# Shaping a minibinder for thymidylate synthase

The target is thymidylate synthase from the Asgard group.

Target sequence: MPTYLRAKTPLDGWTRIVRKIMETGMIRVDERYSETRWHENVIIHIIDPYTDRVSDKYPFSEQVLRDKYATQLLNPDRMDFDYTYGERLNNWGEEGINQIEFVISKLKESPHSRRVVATTWDPRKDIIVDEVPCLNHFVFMVCEGKLDISVMIRSNDMYGAWPANVYALGELLTYISEKTGIEPGTITTHSVNAHIYKHDYEKATEI

Starting binder: NDIRASELTEDELRAVLKELYDEYKAEGSKSVSAMTFDQFPLNYRINSDALDGSPKKVAKFWAKDD

This is the structural model for those sequences.
């Protein structure tokens, strides 16, 4: 059964989904991976992504997220890694395809287009390796004069990674909003496998 | 020695991360020293979702900010 949360802020969404997974999540045990509690198809719709962005209960402060994670979706440099989100979104392949510039141009030209999308998934590479991107598909839409983003995430650590994901998404949305002149709206995340690792259960229960 | 996370159990991965944490902390990395060990596997996991790399590459990337 899918889970839908209409959250006022990232803090509100995080607190409620972590609690729900700890209370009602299914248990998965694997030979190679840590035990998880999980729900499938968790949809969190964040009304105001720029208020109460990071809980005091989260292991990293907002300052750490701002300094270390905020630009992950915008940095085109792959560095020594086999891939990065920023490289795939802003500097894809030898051609250097900039999907974020496409998004900006399309929104300026046709703000109500239903074809404003970007992807990190590379079918030539990602179907032959085990370590592949988690944030996969990004759709941008103008709704009631504001720019919304919807993101499909195949696998998400809801206690540990979701707050960092949403912080970076907020910075991406701000960037596109500034370039297009369209005010930022909502963030929606669809985490297909939404889980919490056993080593985080105690901390997750205490939020 | 550049083992990918997909080749390790969770316990083996945490052991590798402990070794890397201790190494970079002893070498004086400011970014790694600002974390407890409990925070270091979380830092790796956030980066491994966004950056396709081995534990060694991710740890090196963080340590380079010093």
């Amino acid at each position: 059964m899918p889970t839908y949360l209409r959250a006022k802020t990232p803090l509100d969404g995080w607190t409620r989904i972590v609690r729900k997974i700890m209370e009602t999540g299914m248990i998965r045990v694997d030979e190679r991976y840590s035990e998880t509690r999980w729900h499938e198809n968790v949809i969190i719709h964040i009304i105001d992504p720029y208020t109460d962005r990071v809980s005091d209960k989260y292991p990293f402060s907002e300052q750490v997220l701002r300094d270390k994670y905020a630009t992950q979706l915008l940095n085109p440099d792959r560095m020594d890694f086999d891939y990065t989100y920023g490289e795939r979104l802003n500097n894809w392949g030898e051609e250097g395809i900039n999907q974020i510039e496409f998004v900006i141009s399309k929104l300026k030209e046709s703000p109500h287009s239903r074809r404003v999308v970007a992807t990190t998934w590379d079918p030539r590479k990602d179907i032959i390796v085990d370590e592949v991107p988690c944030l996969n598909h990004f759709v941008f839409m103008v709704c009631e004069g504001k720019l919304d983003i919807s993101v499909m995430i195949r696998s998400n650590d809801m206690y540990g990674a979701w707050p960092a994901n949403v912080y970076a998404l907020g910075e991406l949305l701000t960037y596109i909003s500034e370039k297009t002149g369209i005010e930022p709206g909502t963030i929606t995340t669809h985490s297909v496998n939404a889980h919490i690792y056993k080593h985080d259960y105690e901390k997750a229960t205490e939020i | 020695n550049d083992i990918r996370a997909s080749e390790l159990t969770e316990d083996e991965l945490r052991a590798v991360l402990k070794e890397l944490y201790d190494e970079y902390k002893a070498e004086g990395s400011k970014s790694v020293s600002a974390m407890t060990f409990d925070q270091f596997p979380l830092n790796y996991r956030i980066n491994s979702d966004a950056l396709d790399g081995s534990p060694k590459k991710v740890a090196k990337f963080w340590a380079k900010d010093d």

Every structure and binding change here is a computational prediction, unconfirmed by measurement.

## The binder's third and fourth helices

Problem: Does the Q39V, F61W variant hold on to the target more tightly?

Solution: Seemingly not; its predicted grip loosens. Binder helix 3 loses an amide and helix 4 gains a larger ring. Neither design docks convincingly, so contacts cannot explain the drop. The start remains the incumbent, the best design so far, on which the next step builds.

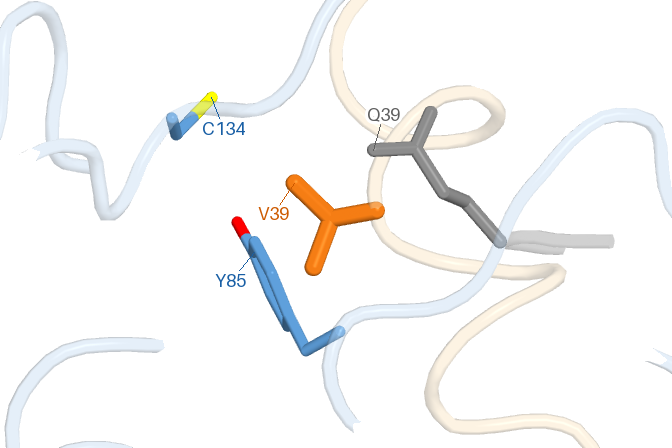
Q39V near target Tyr85 and Cys134, with the old binder overlaid on the new pose (old side chain gray, new orange, target residues blue). Dashes in these pictures mark polar contacts in a single prediction; the discussion ignores those that don't recur across predictions.

Problem: Is binding enhanced by V58I with W62I?

Solution: No, it is predicted to diminish. Both substitutions put isoleucine in binder helix 4, enlarging one side chain and shrinking another. Without a reliable placement the cause is unclear, and neither is kept.

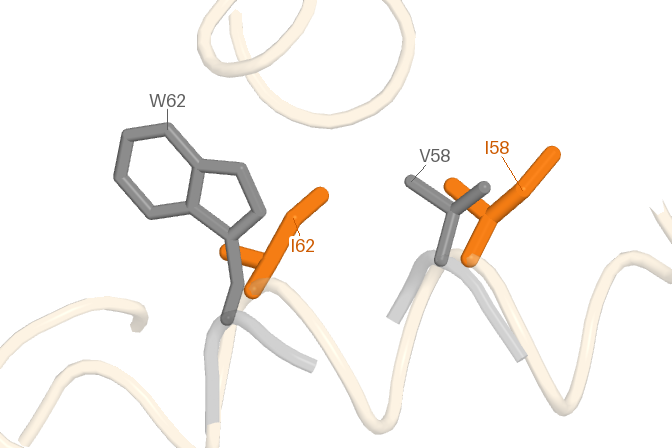
W62I and V58I, with the old binder overlaid on the new pose and no target residue near enough to draw.

Problem: What verdict would you give A50L with K57Y?

Solution: Unfavourable; computed binding goes down. Binder helix 3 gains hydrophobic bulk and helix 4 trades a positive charge for a ring. The docking is still too uncertain to interpret, and the start stays.

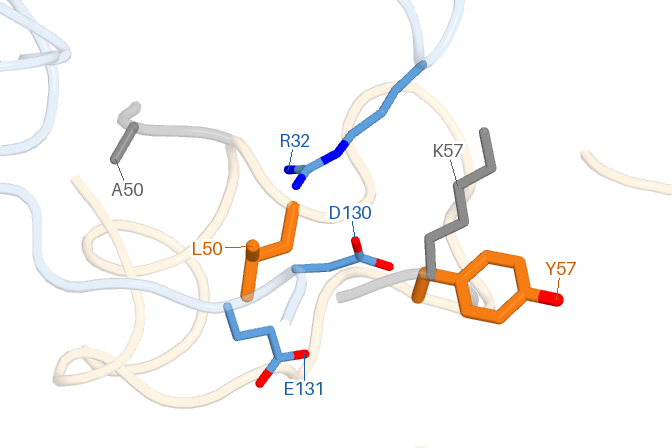
A50L and K57Y near target Arg32, Asp130 and Glu131, with the old binder overlaid on the new pose.

Problem: What do N43M and D52S do to the interaction?

Solution: They greatly tighten it in the model, and the binder now takes a defined position. Its Met43, in helix 3, rests against target Phe60. Its loop residue Ser52 lies against target Tyr83 and forms backbone-to-backbone hydrogen bonds with Asp82 and Tyr83.

Methionine plausibly suits an aromatic neighbour better than asparagine, while losing the aspartate may ease repulsion from target Asp82. Either could drive the gain, and both enter the incumbent.

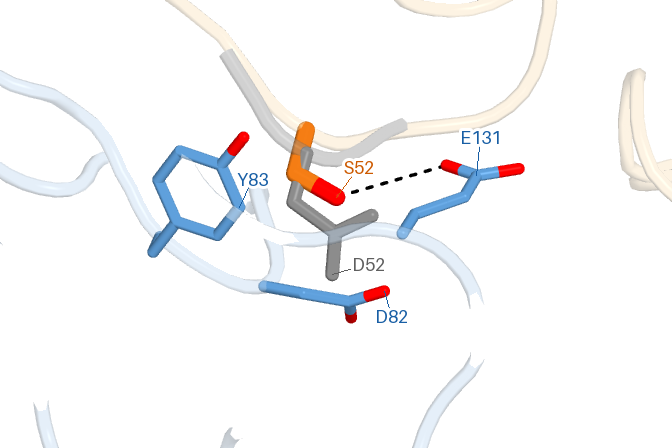
D52S beside target Asp82, Tyr83 and Glu131.

## The target loops around Phe60 and Asp82

Problem: Does the R4K, Q39V variant grip the target more tightly?

Solution: Seemingly not; its predicted grip loosens sharply. In the incumbent, binder loop residue Arg4 forms salt bridges with target Asp82 and Glu131, while binder Gln39 hydrogen-bonds to the backbone of target Pro59 and touches Phe60. Lysine keeps the charge but lacks arginine's broad bonding group, and valine's side chain cannot hydrogen-bond. Either may explain why the variant has no dependable placement. The incumbent stays.

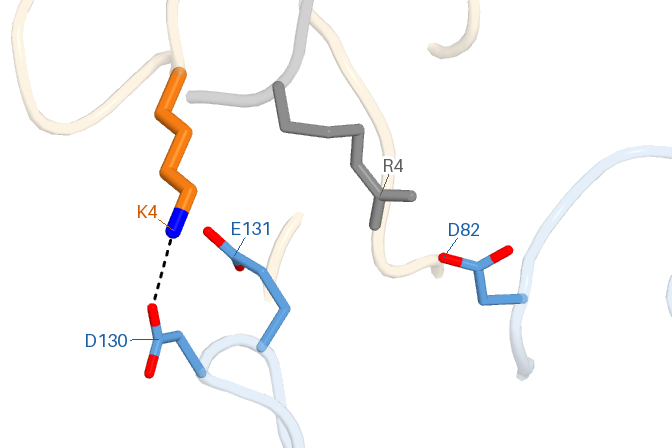
R4K near target Asp82, Asp130 and Glu131.

Problem: Do Q39Y and K57R enhance binding?

Solution: No, computed binding is greatly diminished. Binder Gln39 and Lys57 hydrogen-bond to the target backbone at Pro59 and Asp80, respectively. Such bonds demand precise geometry, which a rigid ring or a longer basic side chain may disturb. The docking becomes uncertain, and both substitutions are dropped.

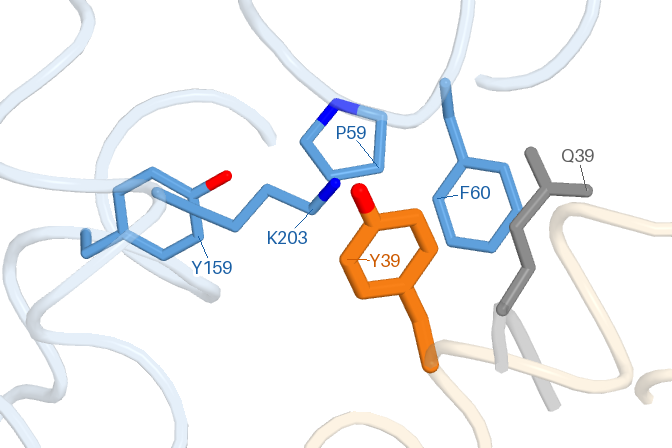
Q39Y overlaid on the incumbent's pose, near target Pro59, Phe60, Tyr159 and Lys203.

Problem: What is your verdict on D49S with F61I?

Solution: Unfavourable; predicted binding falls steeply. Binder Asp49 sits against target Tyr85 and Cys134, and its backbone bonds to Tyr83 and Tyr85. Binder Phe61 meets target Met79 and Phe81. Smaller side chains may leave these sites underfilled, though the variant cannot be placed reliably enough to tell. The incumbent stands.

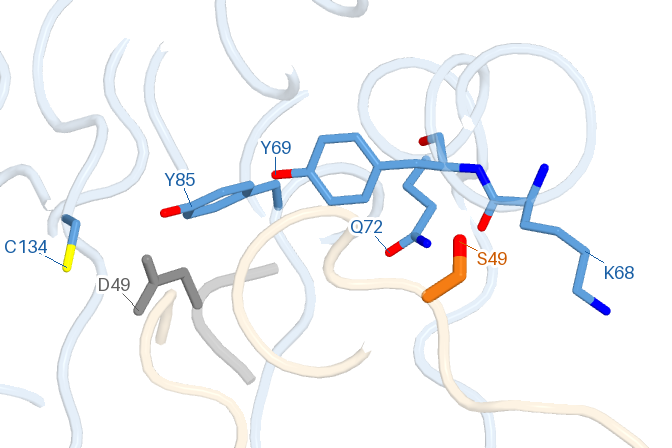
D49S overlaid on the incumbent's pose, near target Tyr69, Gln72, Tyr85 and Cys134.

## The target helix around Tyr69

Problem: Say what I46R with D49L does to the interaction.

Solution: The pair loosens it severely in the prediction and is discarded. Binder Ile46, in helix 3, nestles among target Phe60, Tyr69, Ala161 and Ala164. Burying arginine's charge there is probably costly, but the variant has no settled pose, and replacing binder Asp49 may also contribute.

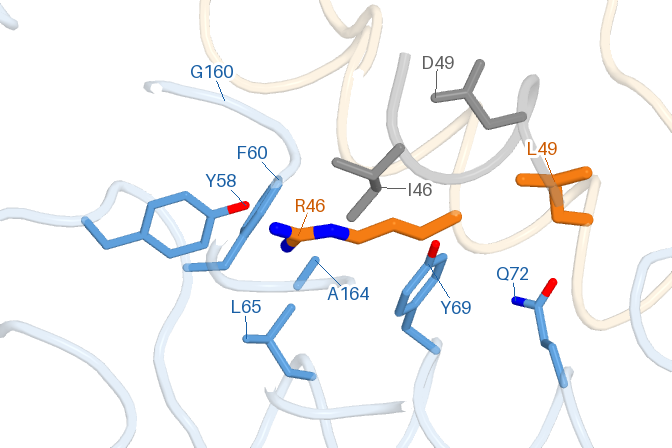
I46R and D49L overlaid on the incumbent's pose, near target Phe60, Tyr69, Gln72 and Ala164.

Problem: Does the A50Q, W62I variant hold on more tightly?

Solution: Seemingly yes, by a large predicted margin. Binder Gln50 keeps alanine's contacts with target Tyr69, Gln72 and Tyr85 and adds a hydrogen bond to the Tyr69 backbone. Binder Ile62 gives up tryptophan's packing against target Val64 and Lys68 but retains its backbone bond to Lys68. Contacts also rearrange elsewhere: target Phe60 gains binder Met35 and loses Ile46.

The new hydrogen bond is an attractive explanation, but neither substitution is tested alone. Both are carried forward, including W62I, earlier part of a losing pair.

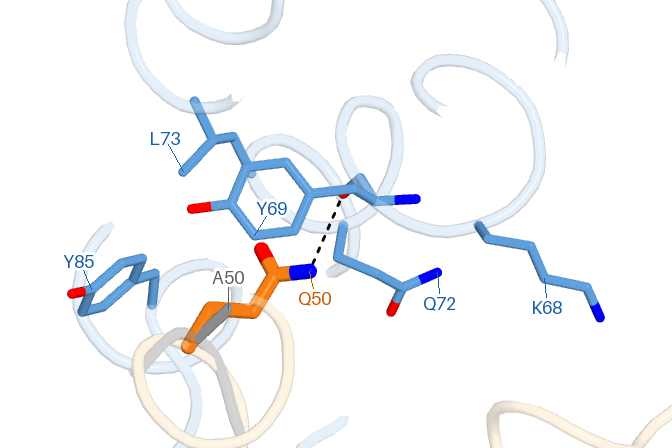
A50Q among target Lys68, Tyr69, Gln72, Leu73 and Tyr85.

Problem: Is binding enhanced by F61V with K64R?

Solution: No, it is expected to diminish greatly. In the incumbent, binder Phe61 leans on target Gln72, and the backbone of binder loop residue Lys64 bonds to target Lys68. Neither replacement keeps a lasting contact. The binder shifts, and its Met35, Leu42 and Met43 lose some packing, perhaps because valine cannot fill the ring's space. Neither substitution is kept.

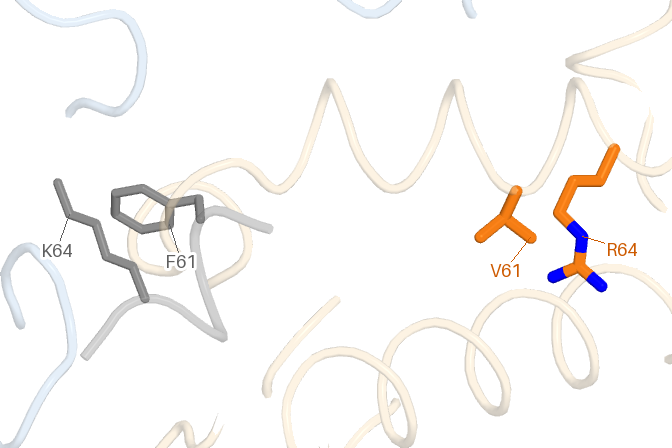
K64R and F61V, with the old binder overlaid on the new pose and no target residue within drawing range.

## The binder's first helix and its loops

Problem: How would you judge E10S with D38S?

Solution: Neutral; computed binding is about flat. Binder Glu10, in helix 1, hydrogen-bonds to target Ser34 and His199, whereas Ser10 bonds to the target backbone at Arg32 and Ser34, possibly an even trade. Binder Asp38 only grazes target Lys203, so serine has little to lose there. The incumbent is unchanged.

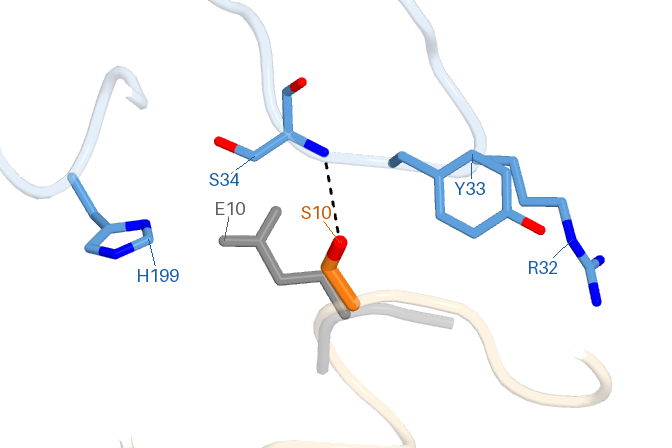
E10S beside target Arg32, Tyr33, Ser34 and His199.

Problem: What do L51F and F61Y do to the interaction?

Solution: They loosen it sharply in the model. Binder loop residue Leu51 touches target Phe81 and Thr84, and phenylalanine additionally reaches Gln72 and Met79. Binder Tyr61 keeps the packing against target Gln72, adds a hydrogen bond to it and also touches Met79. These extra contacts do not explain the loss, although crowding between the rings is conceivable. The pair is dropped.

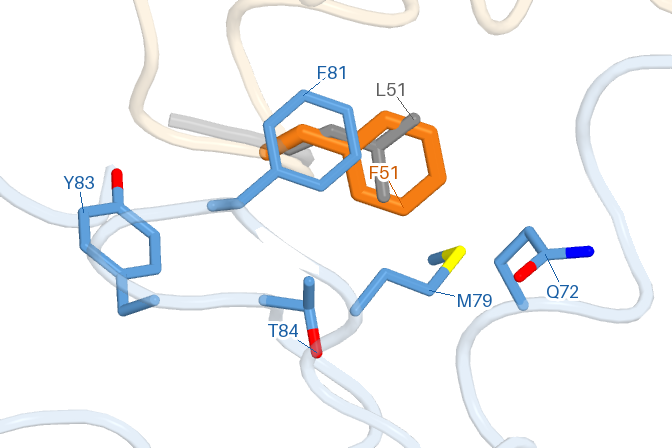
L51F among target Gln72, Met79, Phe81, Tyr83 and Thr84.

Problem: Does the R4S, Q50M variant take a firmer hold?

Solution: Seemingly not; its predicted grip loosens. Binder Ser4 merely brushes target Glu131, forfeiting arginine's salt bridges. Binder Met50 still lies against target Tyr69 and Tyr85, and exchanges Gln72 for Leu73, but loses the bond to the Tyr69 backbone. The missing polar interactions probably outweigh the gains nearby, and the incumbent stays.

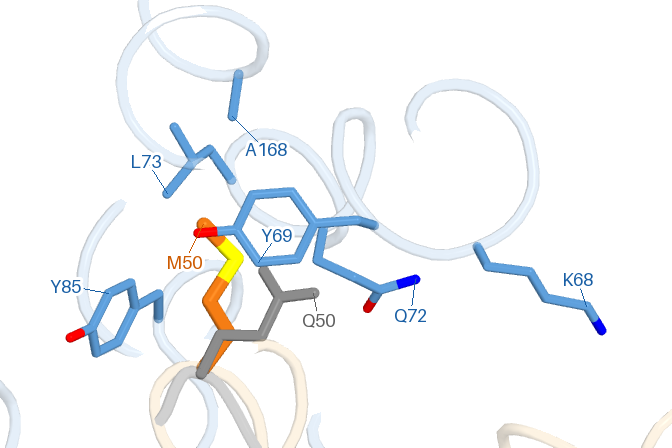
Q50M near target Tyr69, Gln72, Leu73, Tyr85 and Ala168.

## Along the face of binder helix 3

Problem: Is binding enhanced by P41Y with N47Q?

Solution: Yes, predicted binding is enhanced. Binder Pro41 has no persistent target contact, whereas Tyr41 rests against target His199. Binder Gln47 preserves asparagine's hydrogen bond to the target Lys68 backbone. Elsewhere, binder Ala5, Thr9 and Glu10 gain contacts while Met43 and Lys57 lose some. The added ring may help, as may glutamine's greater preference for helices, but their shares cannot be separated. Both join the incumbent.

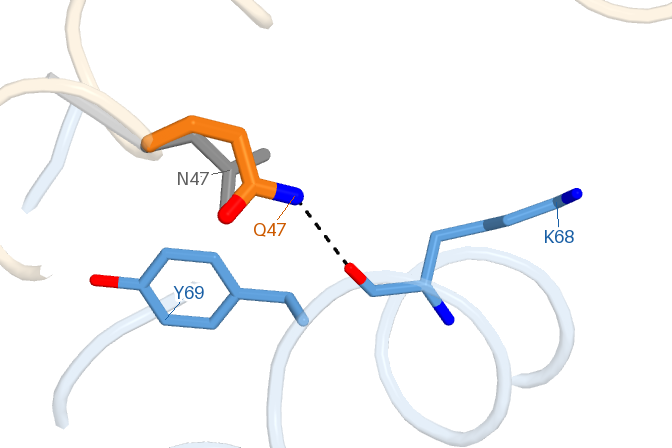
N47Q beside target Lys68 and Tyr69.

Problem: What verdict would you give Q50F with S52R?

Solution: Neutral; modelled binding hardly moves. Binder Phe50 trades glutamine's side-chain hydrogen bond for added packing against target Leu73 and Ala168. Binder Arg52 keeps serine's backbone bonds and reaches target Glu131 and Val132. Meanwhile, binder Tyr41 parts from target His199. Gains and losses may cancel, and the incumbent is retained.

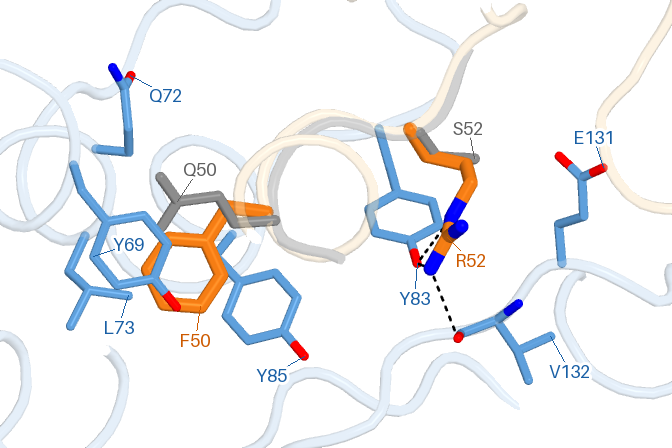
Q50F and S52R near target Tyr69, Leu73, Tyr83, Tyr85, Glu131 and Val132.

Problem: Say what L42Y with M43L does to the interaction.

Solution: The pair is predicted to loosen it. Binder Leu42 fits against target Tyr58, Pro59, Phe60 and Gly160. Tyrosine leaves Tyr58 and Gly160 for Tyr159 and a hydrogen bond to Asp200. Binder Leu43 still touches target Phe60, as methionine does, but binder Met35 no longer reaches it. The original pair may simply fit this loop better, and it stays.

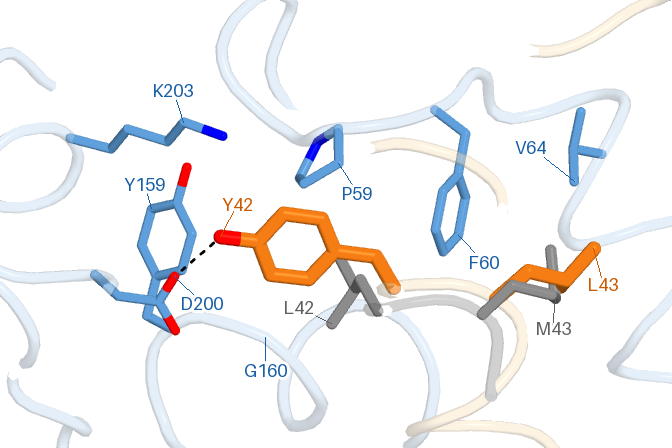
L42Y and M43L near target Pro59, Phe60, Tyr159, Gly160 and Asp200.

## The whole interface

The best design overall carries P41Y, N43M, N47Q, A50Q, D52S and W62I. It has a confidently modelled interface and is predicted to bind far better than the start.

Final binder: NDIRASELTEDELRAVLKELYDEYKAEGSKSVSAMTFDQFYLMYRIQSDQLSGSPKKVAKFIAKDD

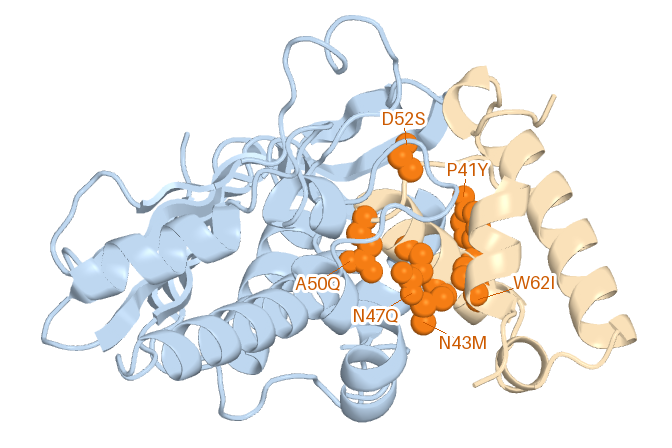
The final complex, with the target pale blue, the binder pale orange and side chains that differ from the start as orange spheres.

What does this target want? The predictions favour a hydrophobic centre: binder Met35, Leu42 and Met43 around target Phe60, and binder Ile46 against target Tyr69, Ala161 and Ala164. Beside it, binder Leu51 and Phe61 cover target Phe81, and binder Tyr41 offers a ring to target His199.

They also favour polar side chains that reach the target's backbone, as binder Gln39, Gln47, Gln50 and Lys57 do. Positive charge suits the acidic patches, with binder Arg4 facing target Asp82 and Glu131, and binder Arg45 facing target Asp157 and Asp200. Binder position 52 bonds through its backbone and appears to accept serine or arginine, while 10, 38 and 50 also show some latitude.

Because substitutions come in pairs, the cautions are provisional. On the binder, the predictions discourage charge at 46, aspartate at 52, aromatic rings at 42 or 51, and replacing Arg4, Gln39, Asp49 or Phe61. They favour side chains matched in shape and charge to their site over those that merely touch more of the target.